The target is a bacterial acylphosphatase, with this sequence: MSTDGKTIRVVIRGRVQGVSYRAWTKKQADRHGVAGWVRNLPDRTVEALFSGPAEAVDALLAACRRGPFAARVDGIEVSEEAEPAPGAGFNIRA

The starting binder was this nanobody, numbered straight along the chain: DVQLVESGGGLVQPGGSLRLSCAASGRTFTILMMGWFRQAPGKAREFVVAINFLGDTSDAVSLEGRFTISRDNAKNTVYLQINSLRPEDTAVYYCASSRFWSRTGYDLPSEYSYWGQGTLVTVSS

Modelled complex:
Amino acid sequence: MSTDGKTIRVVIRGRVQGVSYRAWTKKQADRHGVAGWVRNLPDRTVEALFSGPAEAVDALLAACRRGPFAARVDGIEVSEEAEPAPGAGFNIRA
Amino acid sequence: DVQLVESGGGLVQPGGSLRLSCAASGRTFTILMMGWFRQAPGKAREFVVAINFLGDTSDAVSLEGRFTISRDNAKNTVYLQINSLRPEDTAVYYCASSRFWSRTGYDLPSEYSYWGQGTLVTVSS
């Protein structure tokens, strides 16, 4: 049962692997109280699931446009996820 | 899904101004980019202007800055201000939205997921 939360799947394209993007994203998610996960994909993109209060998820998405200092974000895709993220917390996945 | 409804079109004289509106409804939290395109009879749909989820705007250089986009996030509405209207601006104006944002693809119709039905602007001489 959701309490005005939302869950989105995000794919981030650009210079986003090998620049500590996943670790940075986890730090941001923990700060905003957003659950979910982040992982690298074989096509050199970063995929994530963000789940939590709508305003917190929106704030995290806006932060992902900037990313850590060494990153260069060239594109972002958002889709809605039918199922909520598993459990509490935000994890880096392999 | 996102639904888009344009309004504000009509008949105007050359040199005049007009403001179009595009109200978005439905799953609006997935909108990362919104844009305006136009299509004159017998011509291809042409990029006019776009705004992304961070408020950055991009416009078609050929339109010489006469077209300005703005956004009211509280109302999920974007506006197109058209100034110094010319007869060649006569077209159906379409609002479009995308769940994609890209640094360079904002002027490609294929990057937009949802489209309104359009609003006609006629500039008579």

All structures and effects on binding described here are a model's plausible guesses, computed rather than measured.

Trial 1 changed the binder's Leu32 to lysine, and the predicted verdict on Leu32Lys was strongly destabilizing for binding. Leu32, in CDR1, had rested against Ile76 and Val78, hydrophobic residues on a strand of the target. With lysine there, the binder could not be placed on the target with any confidence, so there were no reliable new contacts to compare. A charged amine is costly to take out of water, and this greasy patch probably offered nothing in return. The starting design remained the reference, the best design so far, against which each edit was judged.

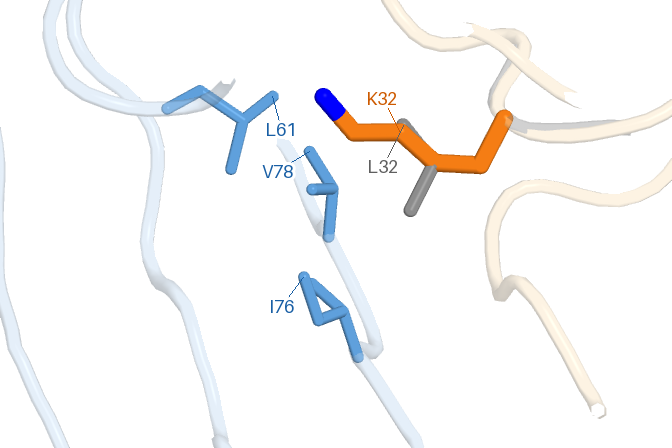
Leu32Lys, laid onto the earlier design's pose, is shown beside target Leu61, Ile76 and Val78, with the old side chain in gray, the new one in orange and the target's residues in blue. These views use one predicted model apiece and draw its polar contacts as dashes; the text goes by what most predictions agree on, which may be fewer bonds.

In trial 2, the Arg99Asn variant was predicted to gain affinity for the target. Arg99, in CDR3, had lain against the target's Glu77 and formed a salt bridge with it, while its backbone hydrogen-bonded to the backbone of Val78. Asparagine gave up the Glu77 contacts, kept the backbone pairing and added a side-chain hydrogen bond to the Val78 backbone. The binder's Thr30 also settled against Val78. Exposed salt bridges are often worth little, and the long, charged arginine may simply have been an awkward fit so close to the target's strand. Arg99Asn was carried into the reference.

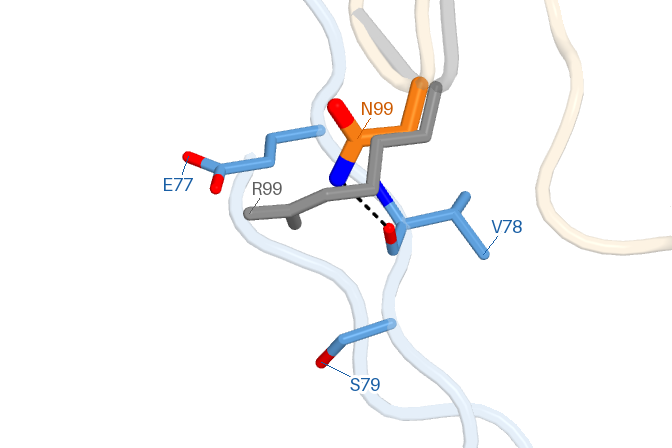
Arg99Asn is shown with target Glu77, Val78 and Ser79.

In trial 3, Phe100Arg behaved in the prediction as a much improved binder. Both the old ring and the new arginine lay against the target's Glu77, and elsewhere the binder's Phe53 lost its contact with Arg65. These contacts do not explain so large a gain. A positive side chain plausibly suited the acidic neighbor better than a nonpolar ring did, although no salt bridge appeared. The edit was kept, so the reference now carried Arg99Asn/Phe100Arg.

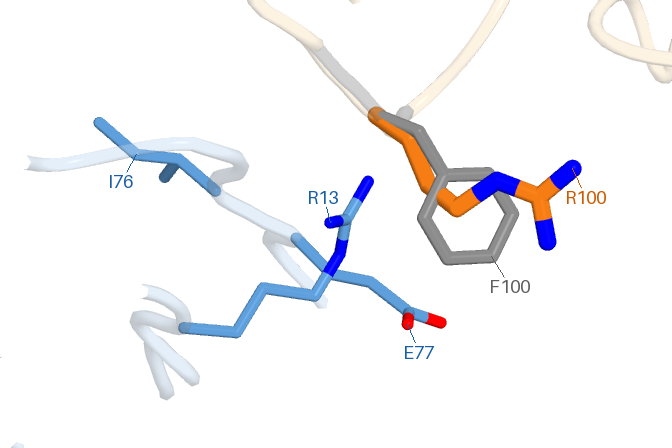
Phe100Arg is shown with target Arg13, Ile76 and Glu77.

When trial 4 introduced Phe29Tyr, predicted binding stayed about the same. Phe29, in CDR1, had sat against the target's Ile8 and Glu80. Tyrosine preserved those contacts and added a hydrogen bond to Glu80, and the binder's Arg27 also came to lie against that glutamate. A hydrogen bond at an exposed site largely replaces bonds to water, which may be why it brought no clear benefit. The reference kept phenylalanine.

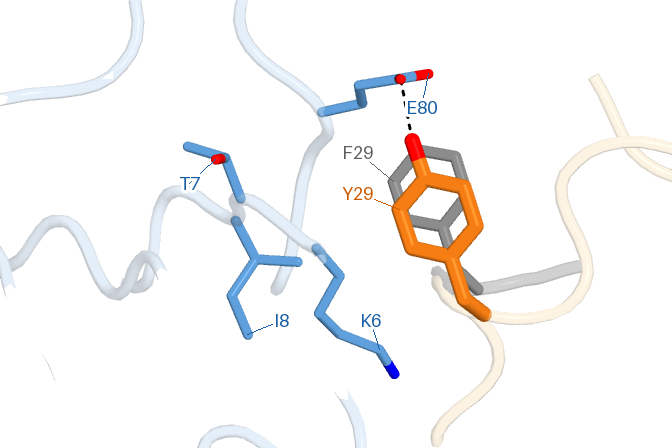
Phe29Tyr is shown with target Lys6, Thr7, Ile8 and Glu80.

Under Asn52Asp, in trial 5, predicted binding was better. Asn52, in CDR2, had made no consistent contact with the target, and the aspartate only grazed Arg65, on the target's helix. Meanwhile, the binder's Phe53 regained its contact with Arg65, and Phe29 reached the target's Lys6. Asparagine and aspartate are nearly the same shape, so the likeliest explanation is the added negative charge, which can attract an arginine without close contact. Asn52Asp joined the two earlier edits in the reference.

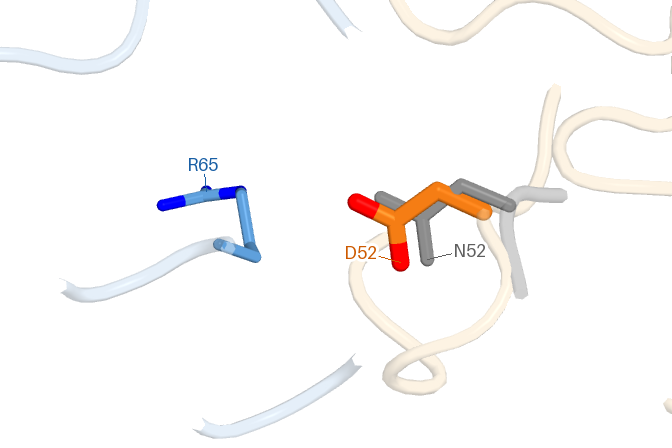
Asn52Asp is shown with target Arg65.

Trial 6 made the edit Leu32Phe, and the computed verdict was destabilizing for binding. Where leucine had touched Ile76 and Val78, the larger ring also reached the target's Ile8, Val10, Leu61 and Glu77. The binder's Asp52 gained a salt bridge to Arg65, and Asn99 leaned on Val78. However, Asn99 lost its side-chain hydrogen bond to the Val78 backbone, and the binder's Arg27 and Phe29 lost their salt bridge and packing, respectively, with Glu80. The ring suited the patch chemically but was probably too bulky, gaining contacts of its own at its neighbors' expense. Leucine stayed.

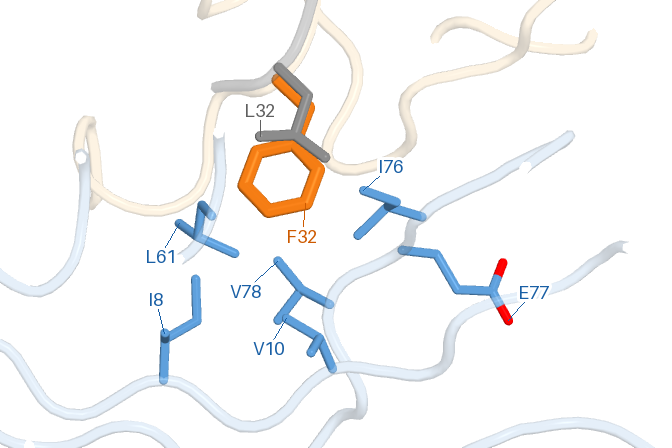
Leu32Phe is shown with target Ile8, Val10, Leu61, Ile76, Glu77 and Val78.

In trial 7, the Phe53Pro variant was expected to lose much of its affinity. Phe53, in CDR2, had covered Leu61 and Arg65 on the target's helix, whereas proline made no lasting contact. The binder's Trp101 also came away from Ile76, and a new salt bridge from Asp52 to Arg65 did not compensate. This edit did two things at once: it removed a side chain that reached the helix, and it imposed proline's restricted backbone, which may have distorted the loop. The trial alone could not separate them, and the reference was unchanged.

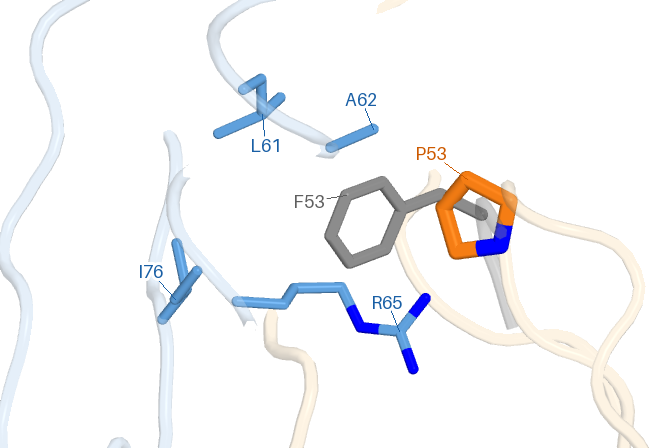
Phe53Pro is shown with target Leu61, Ala62, Arg65 and Ile76.

In trial 8, Leu32Asp was modelled as a severely compromised binder. Aspartate abandoned leucine's contacts with the target's Ile76 and Val78 and formed a salt bridge with Arg65, as did the binder's Asp52. In CDR3, Trp101 lost contact with Val73 and Asp74, and Arg103 moved away from the like charge of Arg65. The electrostatics looked attractive, but apparently could not repay the loss of hydrophobic packing. Either sign of charge had now fared badly at position 32, and the edit was dropped.

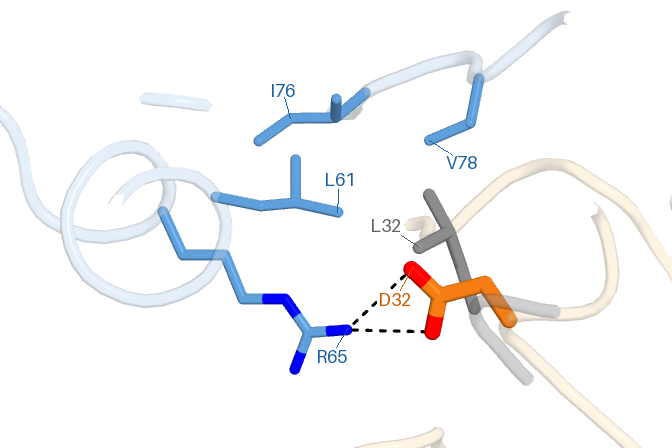
Leu32Asp is shown with target Leu61, Arg65, Ile76 and Val78.

With Thr30Ser introduced in trial 9, binding was predicted to stay about the same. Thr30, in CDR1, had only brushed the target's Val78 and Glu80, and serine, which lacks threonine's methyl group, made no regular contact at all. Such a marginal touch seemed to contribute little. The reference retained threonine.

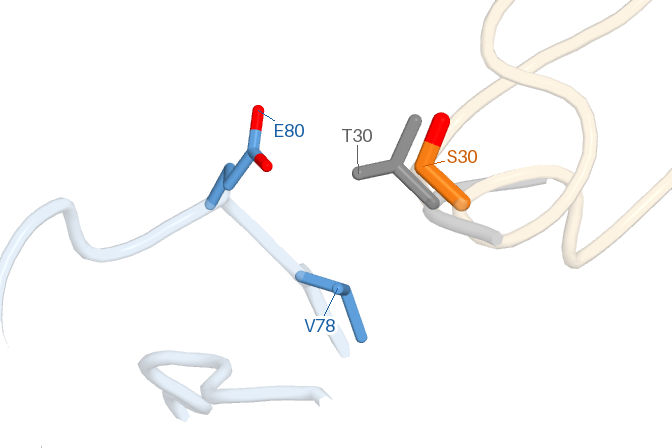
Thr30Ser is shown with target Val78 and Glu80.

Under Leu32Asn, in trial 10, computed binding was far worse. Asparagine is close to leucine in size, but it only skimmed the target's Ile76 and Val78. The binder's Phe29 lost Lys6 and Ile8, and Phe53 lost Arg65, although Asp52 again formed a salt bridge to that arginine. Since a neutral amide also did so poorly, the trouble at position 32 was probably polarity in general and not just charge. Leucine was kept.

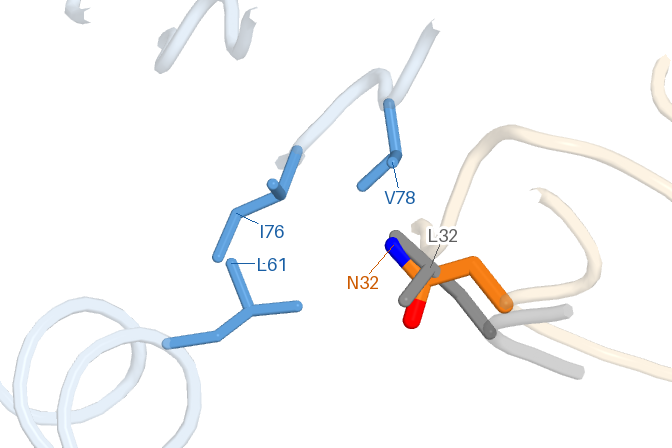
Leu32Asn is shown with target Leu61, Ile76 and Val78.

Trial 11 brought in Trp101Asp, with a predicted verdict of strongly destabilizing for binding. Trp101, in CDR3, had spread across the target's Arg65, Val73, Asp74, Gly75 and Ile76, bridging helix and strand. Aspartate kept the backbone hydrogen bond to Ile76 and made a salt bridge with Arg65, but lost all that packing. Contacts around the target's Glu80 shifted too: the binder's Asn99 and Tyr114 reached it, Phe29 left it, and Arg27 traded its salt bridge for a hydrogen bond to the backbone. The broad indole ring probably served as an anchor that a small charged group could not replace. Tryptophan remained in the reference.

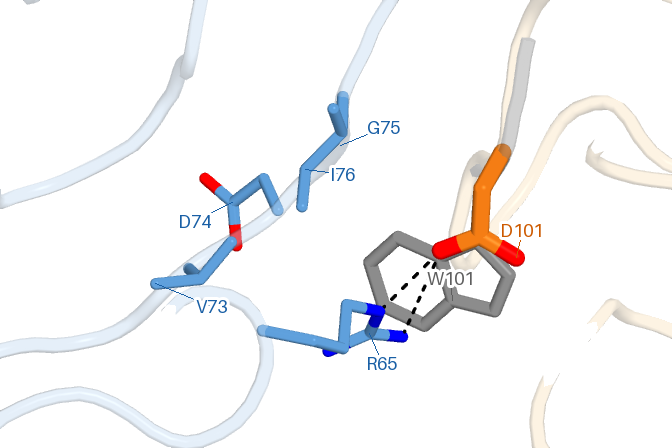
Trp101Asp is shown with target Arg65, Val73, Asp74, Gly75 and Ile76.

In trial 12, the Asn99Tyr variant was predicted to keep roughly the affinity of the reference. Tyrosine lost asparagine's side-chain hydrogen bond to the target's Val78 and lay against Glu77 instead, while the backbone pairing with Val78 persisted, as it had with arginine. So neither asparagine's small size nor its extra hydrogen bond appeared essential. The gain in trial 2 may have come more from removing arginine, since two quite different uncharged residues did about equally well. Asn99 stayed.

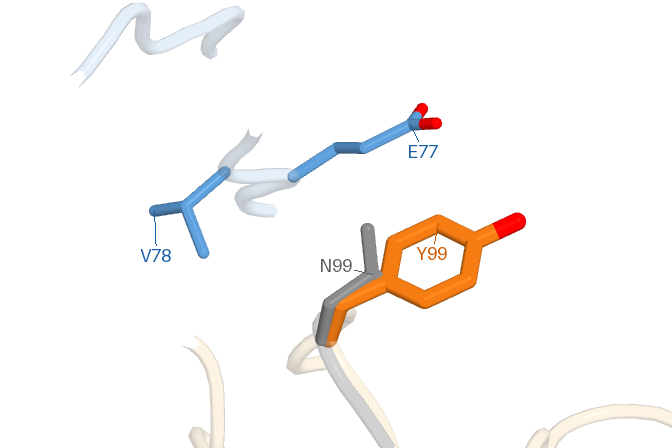
Asn99Tyr is shown with target Glu77 and Val78.

In trial 13, Arg103Phe came out of the prediction as a badly compromised binder. Arg103, in CDR3, had rested on the target's Arg72 and Asp74, formed a salt bridge with Asp74 and hydrogen-bonded to the backbone of Val73. Phenylalanine retained only the packing and the backbone-to-backbone hydrogen bond with Asp74. The edit did remove a positive charge from near the target's Arg65 and Arg72, but the arginine's specific polar bonds seemed to matter far more than that repulsion. The reference kept Arg103.

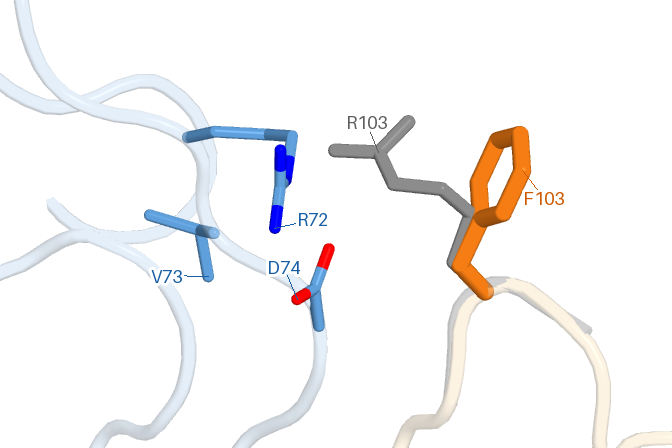
Arg103Phe is shown with target Arg72, Val73 and Asp74.

When trial 14 introduced Phe53Asn, modelled binding remained about the same. Asparagine replaced the ring's packing on the target's Leu61 and Arg65 with a hydrogen bond to Arg65. As with proline, the binder's Asp52 gained a salt bridge to Arg65 and Trp101 lost contact with Ile76, so those shifts were unlikely to explain the outcome of trial 7. The aromatic ring looked dispensable, and proline had more likely suffered from its rigid backbone or its failure to engage the helix at all. The edit was not carried forward.

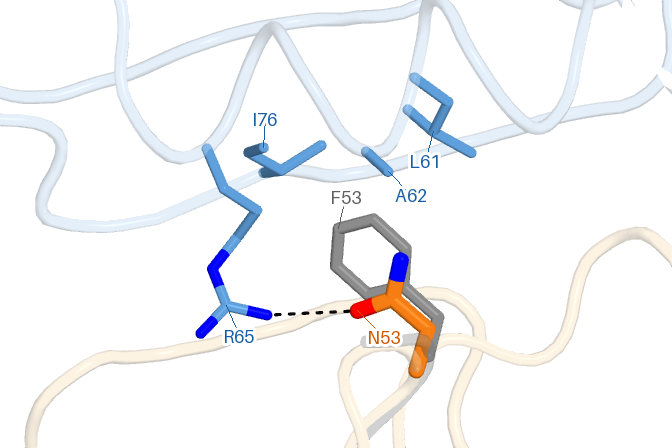
Phe53Asn is shown with target Leu61, Ala62, Arg65 and Ile76.

Under Arg27His, in trial 15, predicted binding was essentially unaffected. Arg27, in CDR1, had formed a salt bridge with the target's Glu80, which the shorter, mostly neutral histidine scarcely reached. This ion pair was probably exposed to water and worth little, in contrast to the polar bonds made by the binder's Arg103. The reference was left as it was.

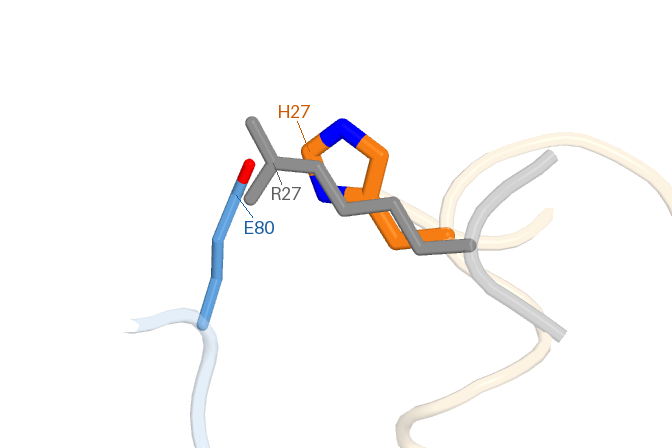
Arg27His is shown with target Glu80.

Trial 16 made the edit Ser58Lys, and the computed verdict was neutral for binding. Neither serine nor lysine at this CDR2 position made steady contact with the target, so the added length and charge presumably had little to act on. Serine was retained.

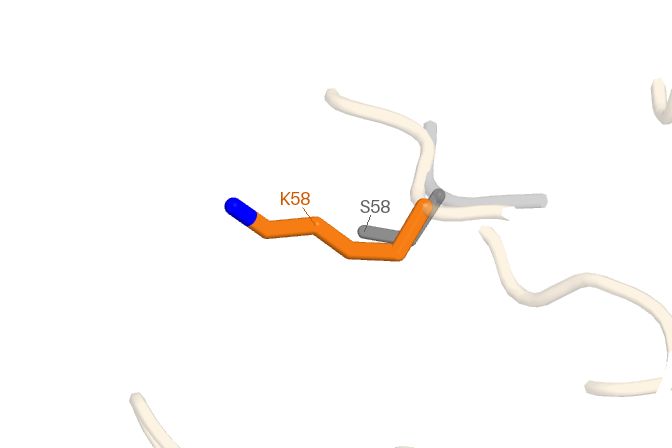
Ser58Lys is shown with no target residue close enough to be drawn.

The best design overall was the reference established in trial 5, Asn52Asp/Arg99Asn/Phe100Arg. It had a confidently modelled interface and was predicted to bind far better than the starting nanobody. Its sequence was: DVQLVESGGGLVQPGGSLRLSCAASGRTFTILMMGWFRQAPGKAREFVVAIDFLGDTSDAVSLEGRFTISRDNAKNTVYLQINSLRPEDTAVYYCASSNRWSRTGYDLPSEYSYWGQGTLVTVSS

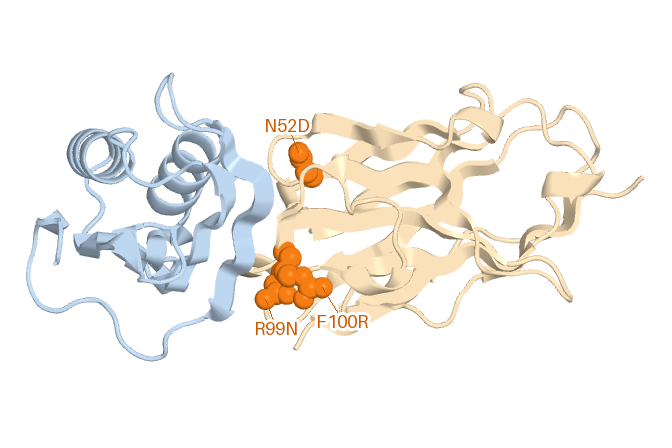
The whole final complex is shown with the target in pale blue, the binder in pale orange and the side chains that differ from the start as orange spheres.

Taken together, the predictions favored a binder whose CDR3 backbone paired with the target's strand at Asp74, Ile76 and Val78, with three binder side chains carrying the interface. Position 32 needed a medium-sized hydrophobic residue, leucine, on Ile76 and Val78. Position 101 favored tryptophan's broad ring between that strand and Arg65, and position 103 favored arginine bonded to Asp74 and the Val73 backbone.

Around this core, the predictions preferred arginine at binder position 100 beside the target's Glu77, an uncharged residue at 99, and aspartate at 52 near Arg65, which the binder's Asp56 also engaged. Position 53 accepted either a ring or an amide against the helix, and positions 27, 29, 30 and 58 tolerated the edits tried. The predictions argued against polar, charged or oversized residues at 32, against proline at 53, and against giving up the hydrophobic packing of Leu32 or Trp101 for a salt bridge to the target's Arg65.